A minibinder for the [ribosomal protein bS18]-alanine N-acetyltransferase of Ichthyocystis

The target was the [ribosomal protein bS18]-alanine N-acetyltransferase of Ichthyocystis, or possibly one domain of it.

Target sequence: MLRFIRREDLPRLVEIDQVCHPHPCTLTQFEDLLRSGVWGVLIDLDGEILGYTLASVNVDYMDVLNIAVSPTARRSGLGILLLLALLTQAKACGCYKVMLEVRISNTNAFSLYRWAGFELVGRRYRYYYNITPSGPRNYEDALVMKCLLGEDLDL

Starting binder sequence: NKESESEAEQFKALKKSANKAYKKGKDSEDEEIKEKGAKLKEALANPNSTTDELSQELVSFVVTLYKKGVISLVQLRRLLRVVLPQ

Co-folded model of the target and the binder:
Amino acid sequence: MLRFIRREDLPRLVEIDQVCHPHPCTLTQFEDLLRSGVWGVLIDLDGEILGYTLASVNVDYMDVLNIAVSPTARRSGLGILLLLALLTQAKACGCYKVMLEVRISNTNAFSLYRWAGFELVGRRYRYYYNITPSGPRNYEDALVMKCLLGEDLDL
Amino acid sequence: NKESESEAEQFKALKKSANKAYKKGKDSEDEEIKEKGAKLKEALANPNSTTDELSQELVSFVVTLYKKGVISLVQLRRLLRVVLPQ
């Protein structure tokens, strides 16, 4: 079910990202991330890749870089499963927290993060850029969320 | 071989977690919990269930229990530990 991301998986992750994110990662960007040594897992059900996450482990905290679940597998709990994998890895690495940013308009992702134990801790003004070529240039704030990792966290 | 042995051990642990999860939700009157619980019980009873099939039903059921307030976040993490990379 969960396994580590390999270079051969990246074309499929590009496809998932294109339907999940306003600014999807390109194949080259994914390749660069893997070469930099980021941690990443995907969900594989009988050879079908249904979602993935990537995170950067810093000395004492983890940043979530990407998380996506295929539209065909939404509402199956796979998003929470990916976040639990992140939290487990962060604790194993000795991190005291996991951090992420989410578009303020993405209320479904915000709810998912709340369910996984993340809490809102900040807001970054005009953090995201919208890439629609026909619309006016506009920006969107990010919500900053964290999940603290301690002895109370029974992982 | 080592992969076959590891999968069999994972399947056994998966069944144990699935039975624990099922018990936590079996008396619920919530229709979504009952529906997903029935699917989980069917997967448990089927001798041909794969590890992936049972894992999918376990995750779906346990996450639903959590979202409906039947179990805590700590309980969710414990029940789903078996499906995380080891």

None of these binders was made or tested, so all structures and outcomes are computed predictions.

When L to T at position 84 of the binder was modeled, the complex was destabilized. The leucine, in a loop near the binder's end, had rested against target L84, A85 and T88. With threonine the binder could not be placed reliably, which suggests that this largely nonpolar patch needed a longer, greasier side chain. The starting design remained the incumbent, the best design so far.

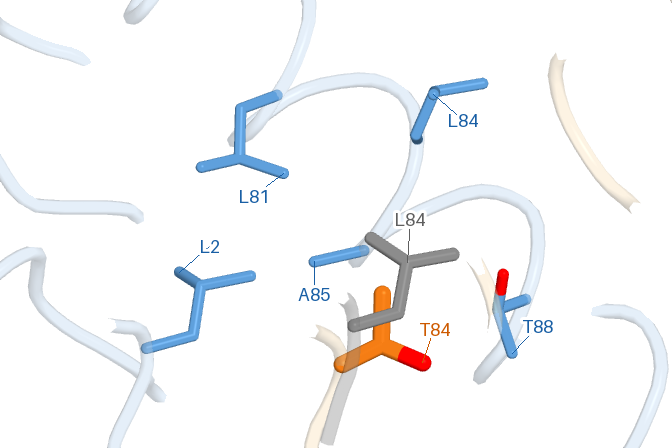
L to T at position 84 beside target L84, A85 and T88, with the old side chain in gray, the new one in orange and target residues in blue. In every panel, a dashed line is a polar contact in that particular model; the text follows the consensus of the predictions, so the two can differ.

The next variant carried L to F at position 76, and its predicted affinity worsened. This leucine in the binder's fourth helix had lain against target L84, whereas phenylalanine left the binding arrangement uncertain. Both are hydrophobic, so the difficulty was probably the size or shape of the ring.

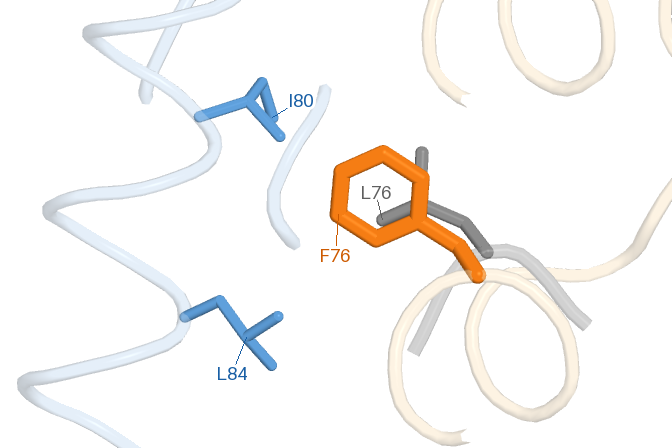
L to F at position 76, with target I80 and L84.

The computed effect of D to E at position 52 was unfavorable for binding. From the third helix, the aspartate had touched target L45 and hydrogen-bonded to the backbone of target D46, despite their like charges. Glutamate gave no dependable model of the complex. Its extra carbon may have carried the carboxylate past that backbone partner.

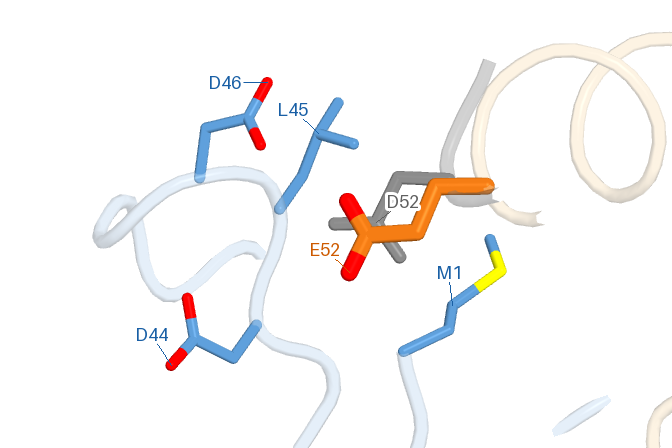
D to E at position 52, with target M1, D44, L45 and D46.

When L to M at position 73 was modeled, the stability of the complex was essentially unaffected. The leucine, in the fourth helix, had only grazed target W115, A116 and G117. Methionine settled against A116, and binder P85 picked up target F4, but these added contacts brought no clear benefit. The incumbent stayed.

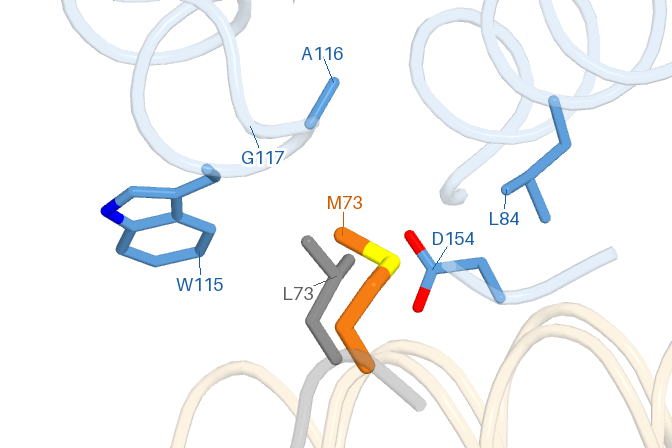
L to M at position 73, with target W115, A116 and G117.

With K to E at position 67, predicted affinity was roughly maintained. Both side chains leaned on target W115 from the third helix, although binder R77 lost touch with target L155 in the variant. Tolerance of a charge reversal suggests that the contact did not depend on a positive charge. The replacement was not kept.

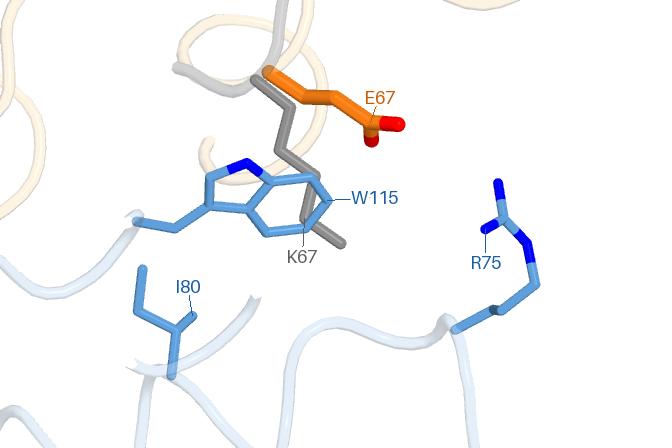
K to E at position 67, with target R75, I80 and W115.

The replacement V to L at position 83 was predicted to favor binding. Both residues met target L81 from the fourth helix, and binder P85 gained a contact with target F4. Leucine's longer reach may have made the nonpolar fit snugger, whereas the F4 contact had already appeared once without benefit. This variant became the incumbent.

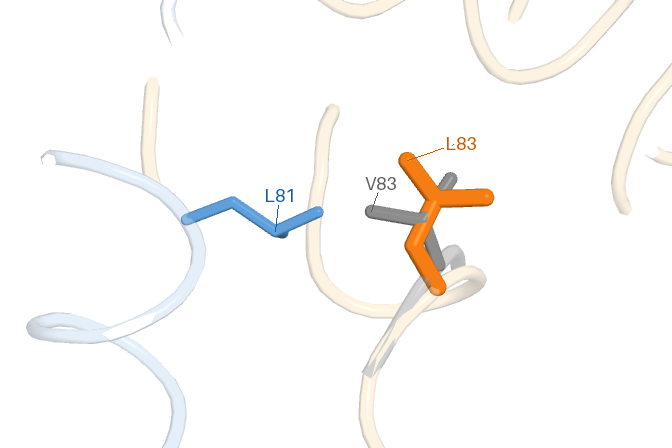
V to L at position 83, with target L81.

Modeling S to W at position 55 destabilized the complex. The serine, in the third helix, had just brushed target M1. Tryptophan spread across target M1, I43, L45, L78 and L81, and binder E53 no longer lay close to the like charge of target D46. Both changes looked helpful, so the contacts did not explain the loss. The large ring may have crowded the site.

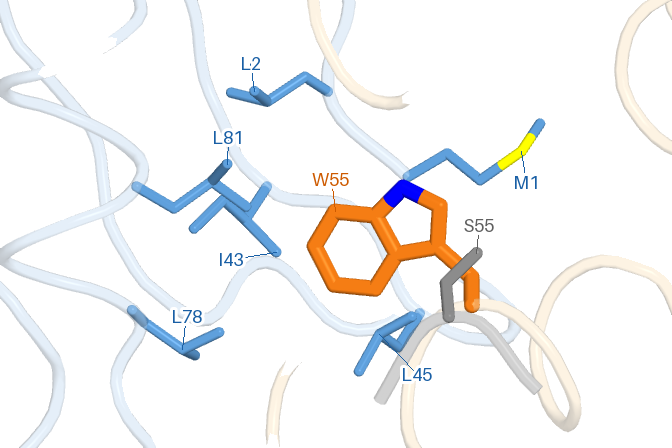
S to W at position 55, with target M1, I43, L45, L78 and L81.

With V to K at position 74, predicted affinity improved. Old and new side chains both touched target D154 from the fourth helix. No salt bridge appeared, but a positive residue plausibly suited the target's acidic tail better than a hydrophobic one did. The new incumbent carried both L83 and K74.

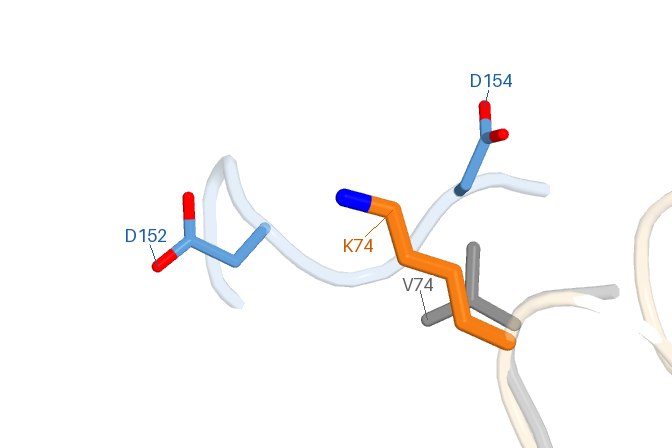
V to K at position 74, with target D152 and D154.

The computed effect of Y to F at position 66 was strongly unfavorable. The tyrosine, in the third helix, had both lain against target W115 and hydrogen-bonded to its backbone. Phenylalanine kept the ring contact but lacked the hydroxyl, so the lost bond was the likely cause.

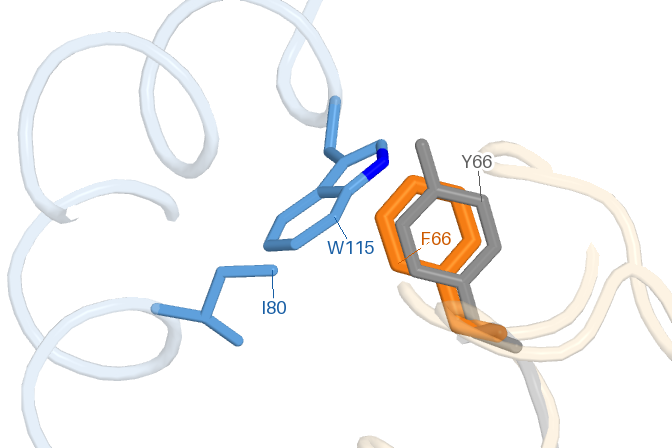
Y to F at position 66, with target I80 and W115.

When V to G at position 63 was modeled, the complex was greatly destabilized. The valine had covered target G77 and I80 from the third helix, while glycine made no lasting contact. Binder D52 also gained packing against target D46 but lost a hydrogen bond to the backbone of target M1. Glycine probably left a gap at the interface and may have loosened the helix as well.

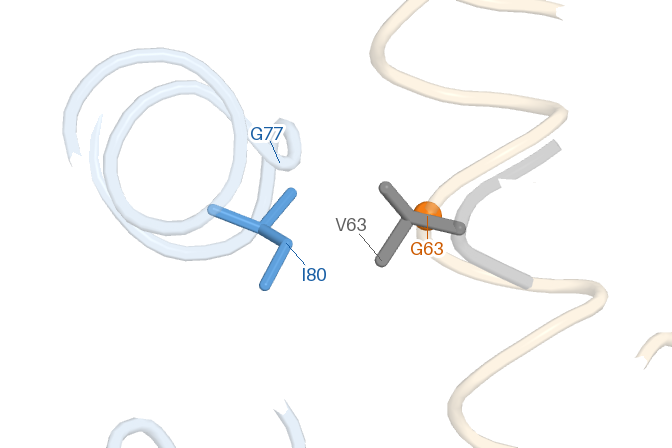
V to G at position 63, with target G77 and I80.

With R to N at position 81, predicted affinity worsened. The arginine, in the fourth helix, had made only glancing contact with target D154, and the shorter asparagine held no steady contact at all. Charges attract over a distance, so even a loosely placed arginine may have helped beside this acidic residue.

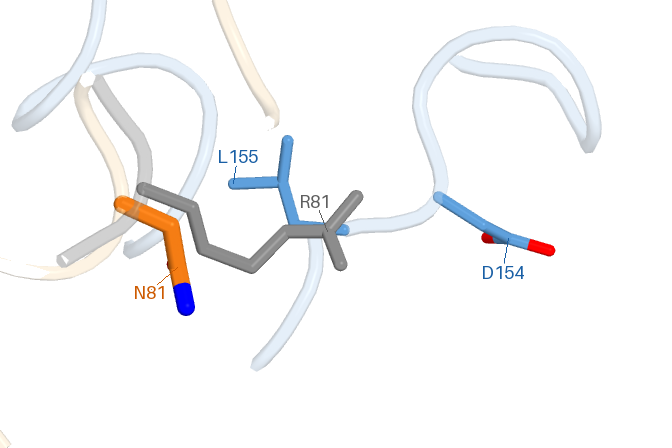
R to N at position 81, with target D154 and L155.

The replacement K to R at position 67 was predicted to be strongly unfavorable for binding. Arginine still rested on target W115, but binder V63 lost its contact with target I80. Since glutamate had been tolerated here, charge was an unlikely explanation. The bulkier guanidinium group may instead have nudged the third helix out of place.

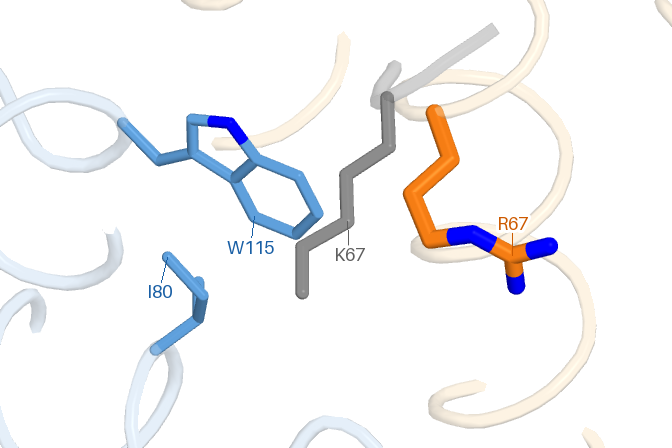
K to R at position 67, with target I80 and W115.

Modeling L to H at position 76 greatly destabilized the complex. In the incumbent, the leucine touched both I80 and L84 of the target, and with histidine no reliable placement emerged. As with phenylalanine, a flat ring seemed to fit poorly, and histidine's polarity may have added a further cost on this nonpolar surface.

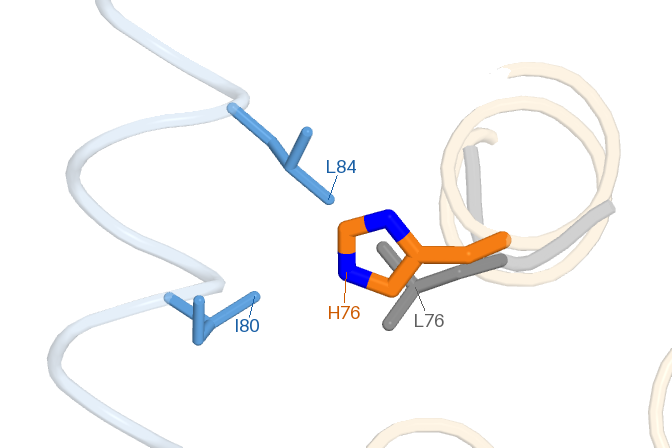
L to H at position 76, with target I80 and L84.

With Q to Y at position 56, predicted affinity improved greatly. The glutamine, in the third helix, had touched only target L45, while tyrosine also reached target S76 and L78. Elsewhere, binder K36 gained a hydrogen bond to the backbone of target R75, and binder T50 both contacted and hydrogen-bonded to target D46. The ring probably bridged the two leucines and seated this end of the binder more closely. Y56 joined K74 and L83 in the new incumbent.

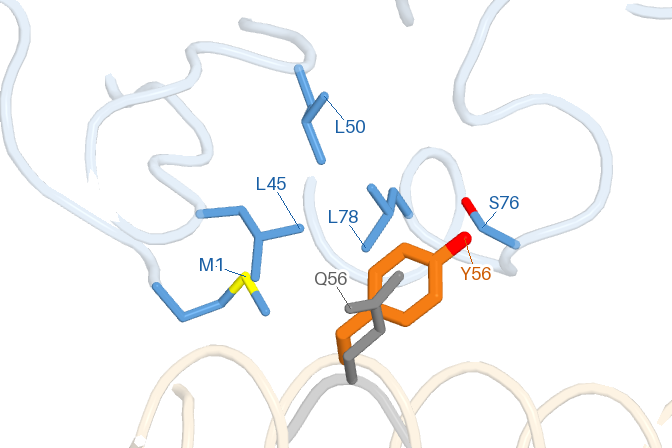
Q to Y at position 56, with target L45, S76 and L78.

Tried again on this incumbent, Y to F at position 66 was computed to be unfavorable for binding. The ring stayed on target W115, and the hydrogen bond to its backbone again disappeared. Binder R77 gained a bond to the backbone of target A116, which evidently did not compensate. A loss in two backgrounds strengthened the case for the hydroxyl.

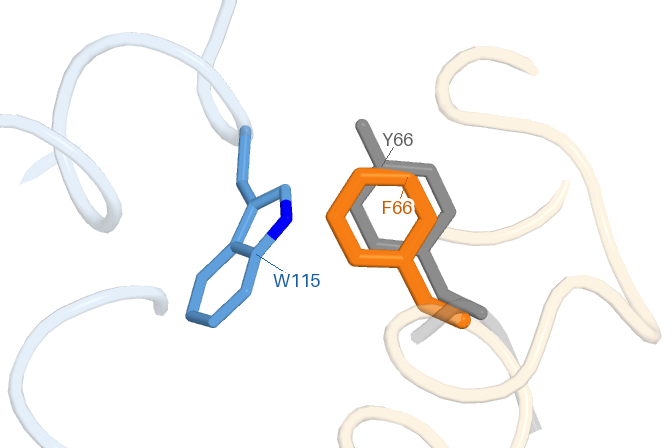
Y to F at position 66, with target W115.

When R to D at position 77 was modeled, the complex was destabilized. The arginine had stretched from the fourth helix across target L84 and L153, whereas aspartate touched only target L155. Binder L84 gained target T88 and binder P85 gained target L2 and F4, but the contacts of binder K36 and T50 vanished. A short, negative side chain near the acidic tail may have shifted the whole binder. The incumbent stayed.

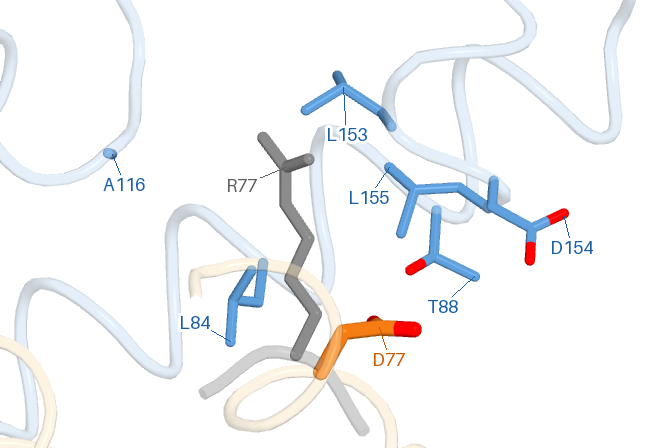
R to D at position 77, with target L84, L153, D154 and L155.

The best design overall therefore carried Y56, K74 and L83. It was predicted to bind far better than the start, with a confidently modeled interface.

Final binder sequence: NKESESEAEQFKALKKSANKAYKKGKDSEDEEIKEKGAKLKEALANPNSTTDELSYELVSFVVTLYKKGVISLKQLRRLLRVLLPQ

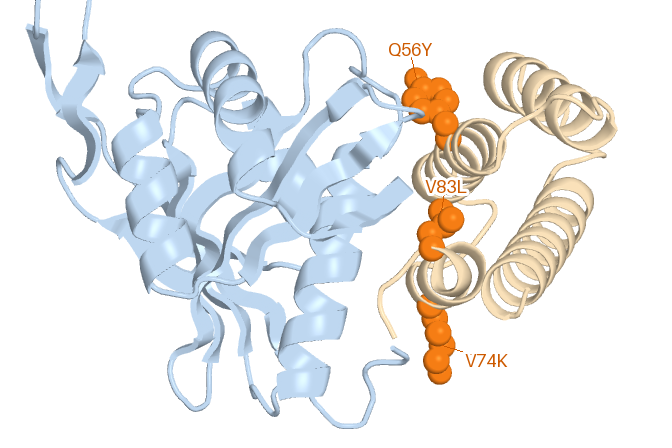
The final complex, with the target in pale blue, the binder in pale orange and the side chains that differ from the start as orange spheres.

For this target, the predictions favored aliphatic side chains along the helix that runs through target I80, L81, L84 and A85: valine at binder position 63 and leucine at 76, 83 and 84. Binder V59 and L80 also lay on this surface but were not varied. Tyrosine was favored at 56, spanning target L45 and L78, and at 66, where it could bond to the backbone of target W115. Aspartate suited position 52, beside the backbone of target M1 and D46. Near the acidic tail, the models preferred long, positive residues at 74, 77 and 81, although in the final complex K74 made no steady contact and only R81 formed a salt bridge with target D154.

The predictions argued against rings at binder position 76, smaller residues at 63 and 84, tryptophan at 55, glutamate at 52, phenylalanine at 66, arginine at 67, aspartate at 77 and asparagine at 81. Methionine at 73 and glutamate at 67 were tolerated without gain. Added bulk was favored at 56 yet disfavored next door at 55, so touching more of the target did not by itself predict tighter binding.